# Shaping a minibinder for an SRPBCC family protein

Our target is an SRPBCC family protein from Protaetiibacter, possibly just one domain of it.

Target sequence: MGEVSEAVFHIAARPRAVFDHLRDPRSYVGLSPLVVEARDIRTDDDGTVHYVAVERFRFLGFLRYDNRIRVTIRTVDAGGRLWVGGDVDSPGDVQLAYGYELTPDGHGTRLIDRIEVTAPWGLRRFALARASEVQHARGRILAERLGG

Starting binder: DDELLFLLLMLHLASQEYRRIVASGSDSPADREDLEGLRVFIVQQQAKIVKYLRKNYGEDAADAFRRAQ

Co-folded model of the target and the binder:
């Protein structure tokens, strides 16, 4: 069973604006801090969007590694619910399921950011720690982008 | 060589996390379990890298990596 991290953010933008931003793969460039490119964008017959995110890692002072991950985006826009989420398939048997629940919060949006990370034994807390760091950075950047 | 770079990245990130937990000074059962899991993973990852280097870059490269560990 996977490990879960959940964070709540306030975005000074209407829920529809946040929804439209988060369902666009290109928005994630720089929003997920390591992502430098979104490519191979396509939509399945059922409406699921697929793309490849290129994450750029720099380590040991000089090494650069571009990690290519497969991402899906699914949406719910029905019955008053606005949700954007999907799956990330990463090398090393790490899988991440993500979701953003969007509800009105005054003149803005309450965003509940939930991720579930599945990783091999011994790596679960490590993988969750990395994912949680990205989660919090993304929430901060999103609030800055849309809240002005 | 993406395969080698990926192996090195995984070793780097696991080692960084190991050091972070050690530096925290925590003695909790959860942190001890995490450290043991990371220790095992790091050893396995180092062995994978040595084997990969020996096969694809020769004994001198593998030896250099072992000395740097």
């Amino acid at each position: 069973m996977g490990e879960v991290s959940e964070a709540v953010f306030h975005i000074a933008a209407r829920p529809r604006a946040v929804f439209d931003h988060l369902r666009d793969p290109r928005s994630y460039v720089g929003l997920s801090p390591l992502v430098v490119e979104a490519r191979d964008i396509r939509t399945d017959d059922d409406g699921t969007v697929h793309y490849v995110a290129v994450e750029r890692f720099r380590f040991l002072g000089f090494l650069r590694y571009d990690n290519r991950i497969r991402v899906t985006i699914r949406t719910v826009d029905a019955g008053g619910r606005l949700w954007v989420g999907g799956d990330v398939d990463s090398p090393g048997d790490v899988q991440l399921a993500y979701g953003y629940e969007l509800t009105p919060d005054g003149h803005g949006t309450r965003l509940i950011d939930r991720i579930e990370v599945t990783a091999p034994w011994g790596l679960r807390r490590f993988a969750l720690a990395r994912a949680s760091e990205v989660q919090h950075a993304r929430g901060r950047i999103l609030a800055e982008r849309l809240g002005g | 060589d993406d395969e080698l770079l990926f192996l090195l990245l995984m070793l780097h990130l696991a080692s960084q996390e190991y050091r972070r937990i050690v530096a925290s000074g925590s003695d909790s059962p959860a942190d001890r379990e995490d450290l043991e899991g990371l220790r095992v993973f790091i050893v396995q990852q180092q062995a994978k890298i040595v084997k990969y280097l020996r096969k694809n870059y020769g004994e001198d490269a593998a030896d250099a990596f072992r000395r740097a560990q």

All the structures and binding effects here are computed predictions, with no laboratory measurement behind them.

## The contacts around target Arg125 and Phe126

Our first round combines D34E, F41Y and E59Q. Binder Asp34 forms a salt bridge with target Arg125, binder Phe41 rests on target Leu123, and binder Glu59 has no lasting contact. So here's the deal with this variant: it is predicted to bind worse. No reliable bound arrangement emerges, so we can't single out a cause, and the starting binder remains our parent sequence.

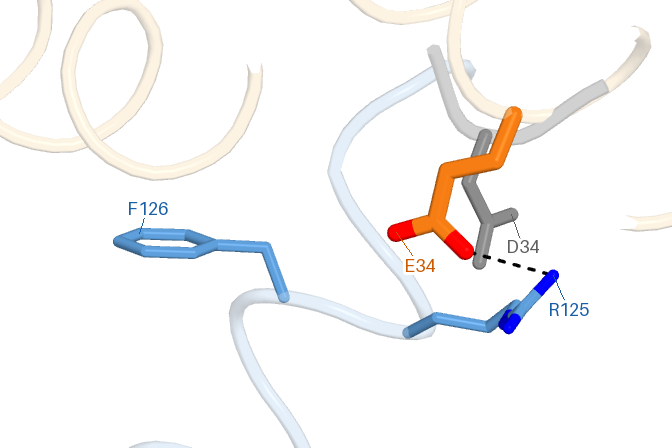
D34E beside target Arg125 and Phe126, with the old side chain gray, the new one orange and target residues blue. These views use one predicted model apiece and draw its polar contacts as dashes; a bond that most other predictions lack is treated as absent in the text.

Next come L9M, L13Y and G37L. Binder Leu9 lies against the target's Phe57, Phe59 and Tyr65, binder Leu13 meets its Phe126, and binder Gly37 grazes its Trp121 and Gly122. Given these substitutions, the model would expect diminished binding. The binder's placement becomes uncertain, perhaps because the added bulk crowds the interface.

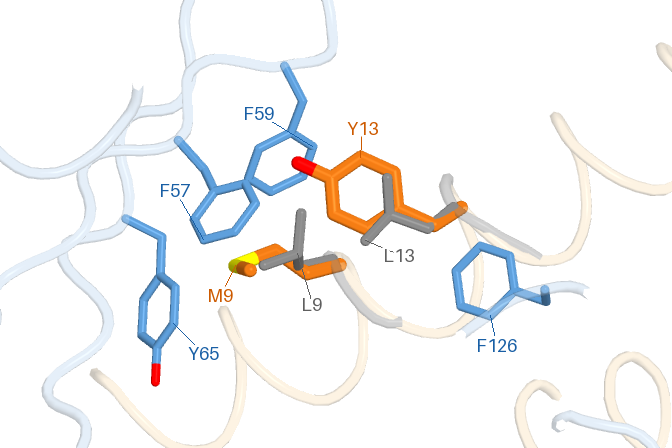
L9M and L13Y, overlaid on the earlier pose, with target Phe57, Phe59, Tyr65 and Phe126.

Take E17D, A30G and F41A. Binder Glu17 touches target Phe126 and pairs with target Arg130, binder Ala30 brushes target Arg125, and binder Phe41 covers target Leu123. Now, when it comes to this trio, predicted binding gets worse. There is no dependable complex to inspect, though alanine removes a hydrophobic ring and glycine tends to loosen helices.

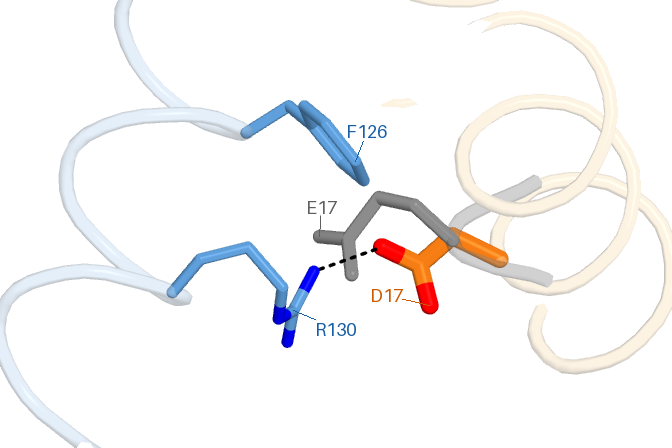
E17D with target Phe126 and Arg130.

This round changes only A14V, where the binder's alanine just reaches target Phe126. So here's the deal with A14V: it binds far better in the prediction. The valine settles against target Leu123 and Phe126, while binder Leu13 eases off that ring. Its two extra methyl groups probably fill a hydrophobic gap that alanine leaves open. This variant becomes the parent sequence.

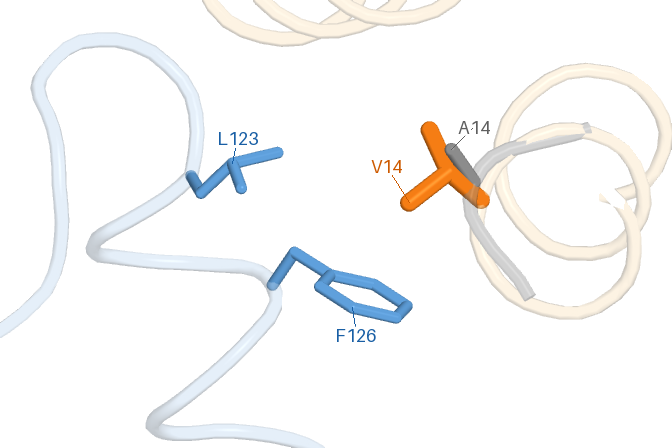
A14V with target Leu123 and Phe126.

## The aromatic strands and the binder's second helix

On to L9N, D34Y and V43T. Binder Leu9 sits on the target's Phe57, Phe59 and Tyr65, binder Asp34 pairs with target Arg125, and binder Val43 has no regular partner on the target. Given this combination, the model would expect greatly improved binding, and we carry all three forward.

Binder Asn9 keeps target Phe59 and Tyr65, adding a hydrogen bond to the tyrosine, while binder Tyr34 spans target Arg125 and Phe126. Those gains may outweigh the loss of both salt bridges and some packing by binder Leu5 and Leu38, but we can't credit any one substitution.

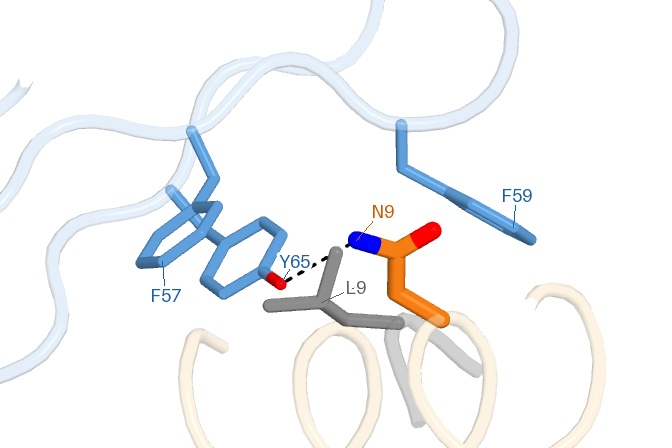
L9N with target Phe57, Phe59 and Tyr65.

Consider Q45I, at a binder glutamine that makes no consistent contact with the target. When it comes to Q45I, predicted binding gets much worse, and the binder has no clear placement. The contacts don't explain this result. We keep the glutamine.

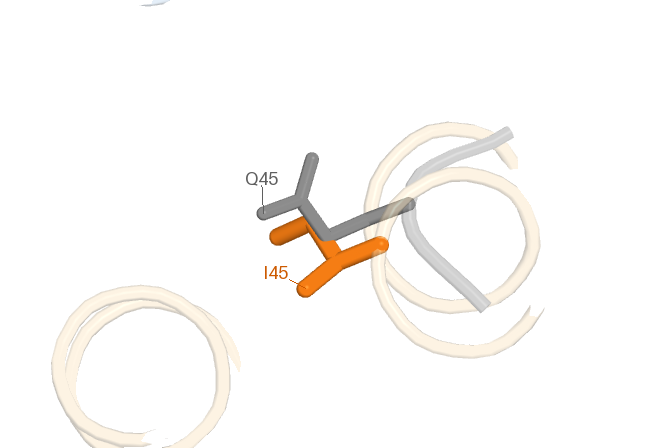
Q45I, with no target residue near enough to draw.

F6Y adds a hydroxyl to a binder ring that leans on target Tyr65 and Pro91. Here's the deal with F6Y: it is expected to bind about the same. Tyrosine keeps both partners, and binder Leu5 regains target Leu63. The shared ring seems to be what matters, and the parent sequence keeps phenylalanine.

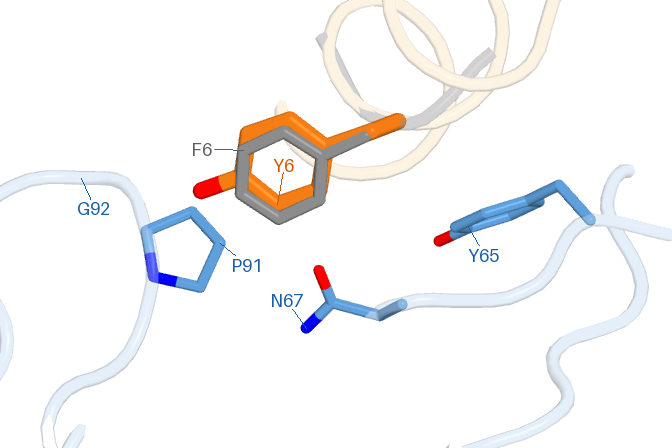
F6Y with target Tyr65, Asn67, Pro91 and Gly92.

## The target's helix and its flanking contacts

Now we have E17K, Y34F and L38F. Binder Glu17 and Tyr34 both contact target Phe126, the tyrosine also meets target Arg125, and binder Leu38 skims target Gly122 and Phe126. Given these changes, the model would expect sharply diminished binding. No convincing complex appears. Lysine may repel the nearby target Arg130, although the missing hydroxyl or the bulkier residue at binder position 38 could also matter.

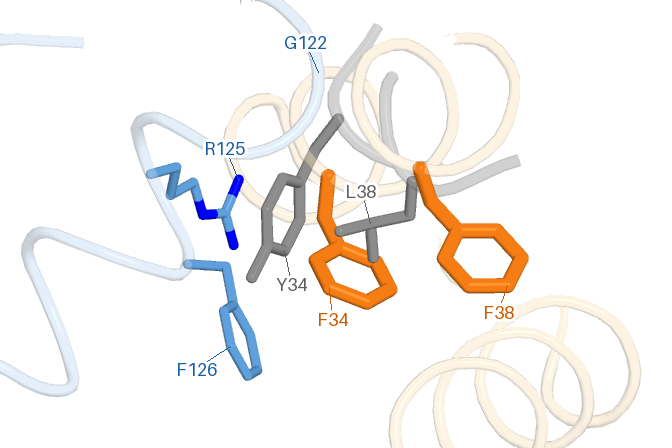
Y34F and L38F, overlaid on the earlier pose, with target Gly122, Arg125 and Phe126.

The next round brings D2E, L13M and E17D. Binder Asp2 touches target Tyr65 and hydrogen-bonds to the backbone of target Asp66. Binder Glu17 rests on target Phe126, which binder Leu13 only brushes. When it comes to this set, predicted binding gets better, and all three join the parent sequence.

Binder Glu2 trades the old contacts for a salt bridge with target Arg68. Binder Met13 reaches target Phe57 and Phe126, and binder Asp17 keeps the latter while pairing with target Arg130. The neighbours adjust too: binder Tyr34 hydrogen-bonds to the backbone of target Phe126, binder Asn9 gains target Phe57 but loses its hydrogen bond, and binder Val14 slips off target Leu123. Charge pairing and broader packing may both contribute.

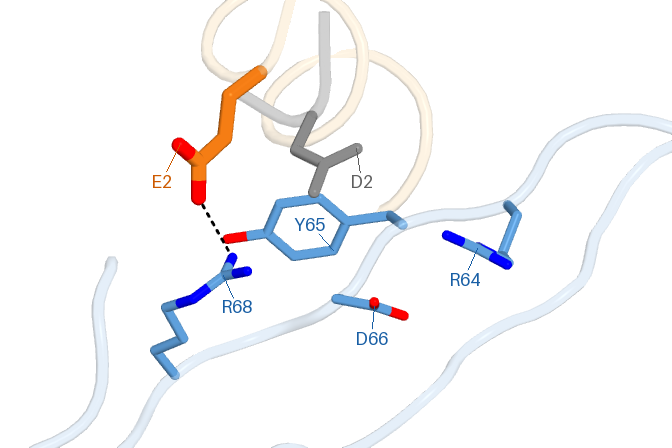
D2E with target Arg64, Tyr65, Asp66 and Arg68.

## The loops at target Pro91 and Leu123

F6D puts an acid in place of the binder ring lying on target Tyr65 and Pro91. So here's the deal with F6D: it is predicted to bind far worse. Aspartate still touches the proline and hydrogen-bonds to the tyrosine, and binder Val14 and Val40 pick up target Leu123 and Trp121, respectively. But binder Leu8 and Asn9 lose target Phe59, and the asparagine also loses target Phe57. Since tyrosine is tolerated here, an aromatic ring probably keeps this end of the helix seated.

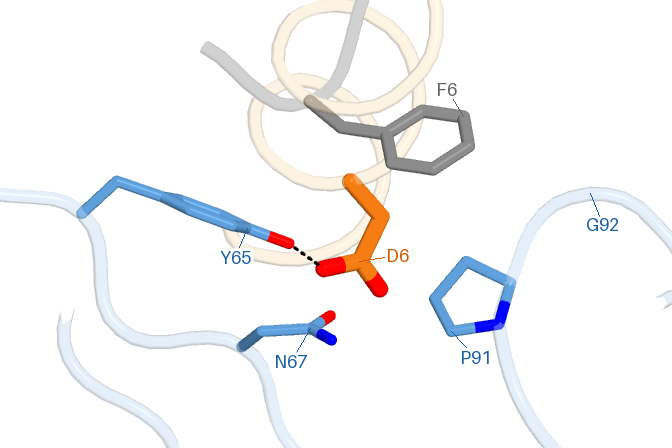
F6D with target Tyr65, Asn67, Pro91 and Gly92.

Let's turn to E36V, F41Y and Q46R. Of these binder residues, only Phe41 has a steady partner, target Leu123. Given the three together, the model would expect much weaker binding. Binder Tyr41 keeps that partner, while binder Val36 grazes target Trp121 and binder Val40 settles against it. Meanwhile, binder Leu8 loses target Phe59 and binder Asn9 loses target Phe57. The binder may be tipping toward the loop at the expense of the strands.

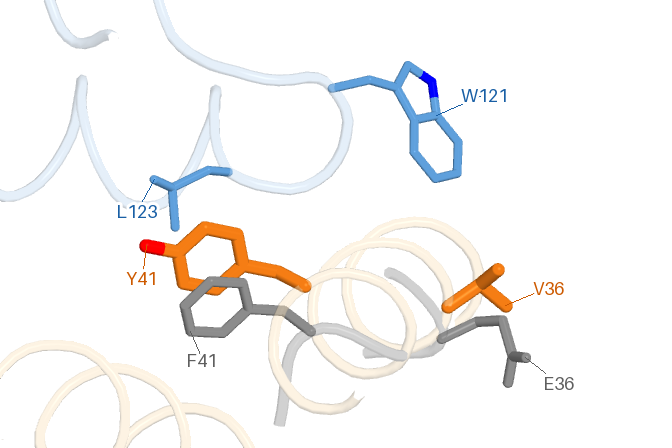
F41Y and E36V with target Trp121 and Leu123.

Next are V14R, A30E and F41M. Binder Val14 sits on target Phe126, binder Ala30 lightly meets target Arg125, and binder Phe41 covers target Leu123. When it comes to this group, computed binding gets far worse. We have no trustworthy pose, but a long, charged arginine plausibly suits the valine's hydrophobic niche poorly. The other substitutions may share the blame.

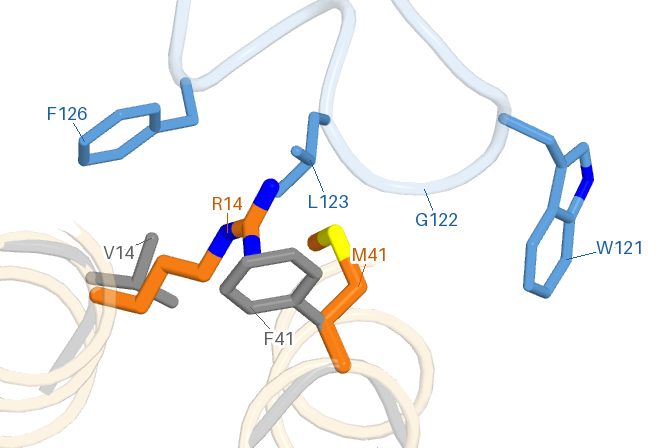
V14R and F41M, overlaid on the earlier pose, with target Trp121, Gly122, Leu123 and Phe126.

## Along the binder's first helix

V22A trims a binder valine that has no sustained target contact. Here's the deal with V22A: its predicted binding is about the same. Alanine makes no lasting contact either, which probably explains the indifference. The parent sequence stays as it is.

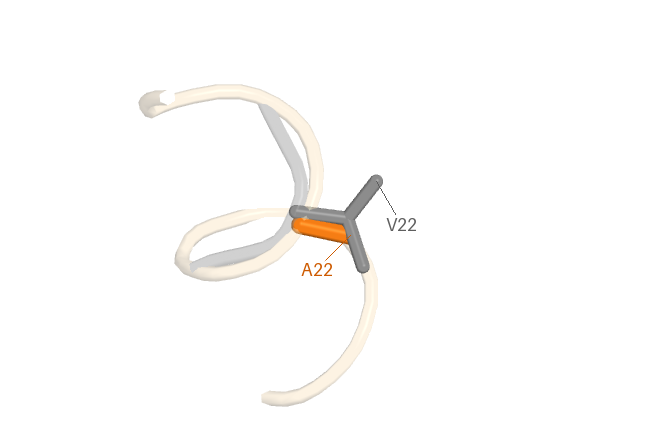
V22A, with no target residue near enough to draw.

With V14E, we change only the binder valine resting on target Phe126. Given V14E, the model would expect greatly diminished binding. The binder finds no well-defined position, likely because burying a carboxylate among hydrophobic side chains strips away its water without offering a partner.

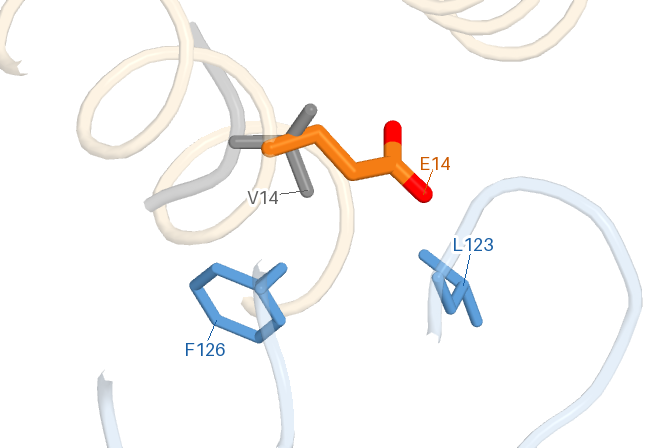
V14E with target Leu123 and Phe126.

N9G removes the binder side chain that meets target Phe57, Phe59 and Tyr65. Now, when it comes to N9G, modelled binding gets much worse. Glycine only grazes target Phe59, binder Leu8 loses that ring, and binder Met13 loses target Phe126, although binder Val40 gains target Trp121. The aromatic cluster probably needs a side chain to rest against, and glycine may also weaken the helix.

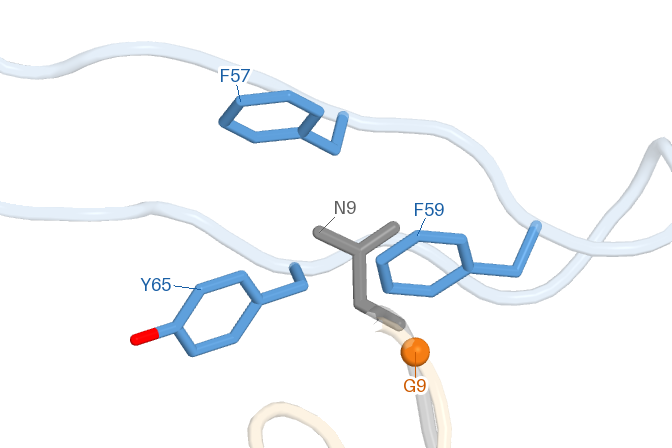
N9G with target Phe57, Phe59 and Tyr65.

## The target's arginines

This round combines E2R, V14A and D17E. Binder Glu2 and Asp17 pair with target Arg68 and Arg130, respectively, and binder Val14 and Asp17 touch target Phe126. So here's the deal with this variant: it is expected to bind far worse. Without a reliable complex we can only infer why, but arginine would face a like charge, and alanine gives up the valine's packing.

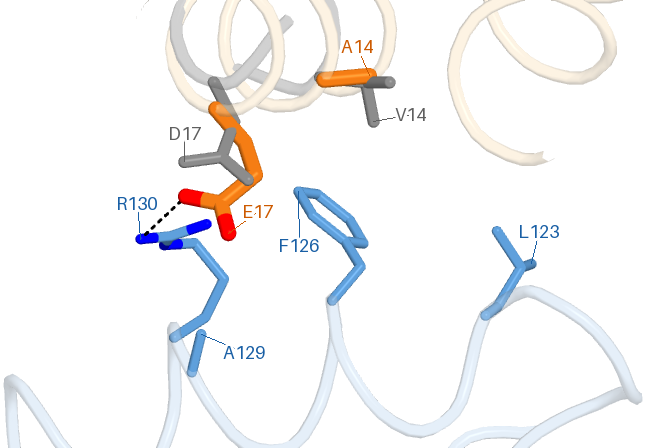
D17E and V14A with target Leu123, Phe126, Ala129 and Arg130.

Now take D31H, Y34L and L38F. Binder Asp31 forms a salt bridge with target Arg125. Binder Tyr34 lies against target Arg125 and Phe126, hydrogen-bonding to the latter's backbone, and binder Leu38 skims target Gly122, Leu123 and Phe126. Given these substitutions, the model would expect severely diminished binding. The pose is uncertain. Removing the acid and the tyrosine could each hurt, as could crowding by the new phenylalanine.

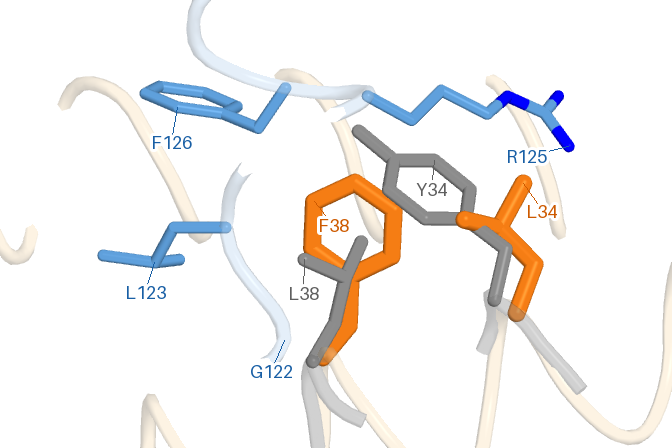
Y34L and L38F, overlaid on the earlier pose, with target Gly122, Leu123, Arg125 and Phe126.

## The whole interface

The best design is the parent sequence from round nine. It carries D2E, L9N, L13M, A14V, E17D, D34Y and V43T, and is predicted to bind far better than the start, with a confidently modelled interface.

Final binder: DEELLFLLNMLHMVSQDYRRIVASGSDSPADREYLEGLRVFITQQQAKIVKYLRKNYGEDAADAFRRAQ

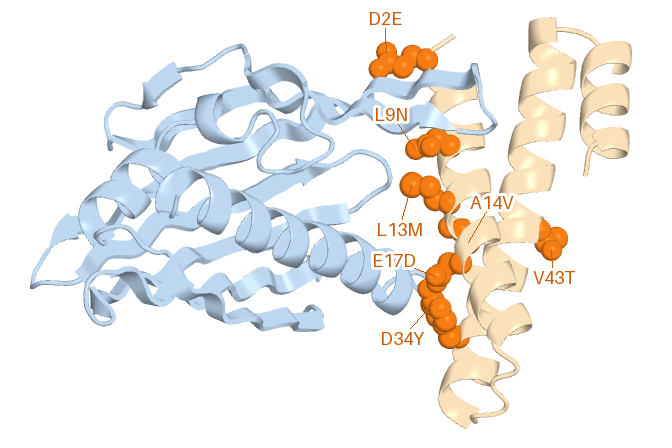
The final complex, with the target pale blue, the binder pale orange and side chains that differ from the start as orange spheres.

So what does this target want? The predictions favor covering both its aromatic strands and the patch around its Phe126. Single substitutions give the clearest evidence: the binder does best with an aromatic ring at position 6, asparagine over glycine at 9, and a compact hydrophobic valine at 14. It also does better with glutamine than isoleucine at 45, for reasons the contacts don't show.

With less certainty, because these positions change in groups, the predictions favor acids at binder positions 2, 17 and 31, facing target Arg68, Arg130 and Arg125. They also favor methionine at 13, tyrosine at 34 and phenylalanine at 41 in the binder. They argue against a charge at 6 or 14, positive residues opposite the target's arginines, and contact with its Trp121 that comes at the cost of its Phe57 and Phe59.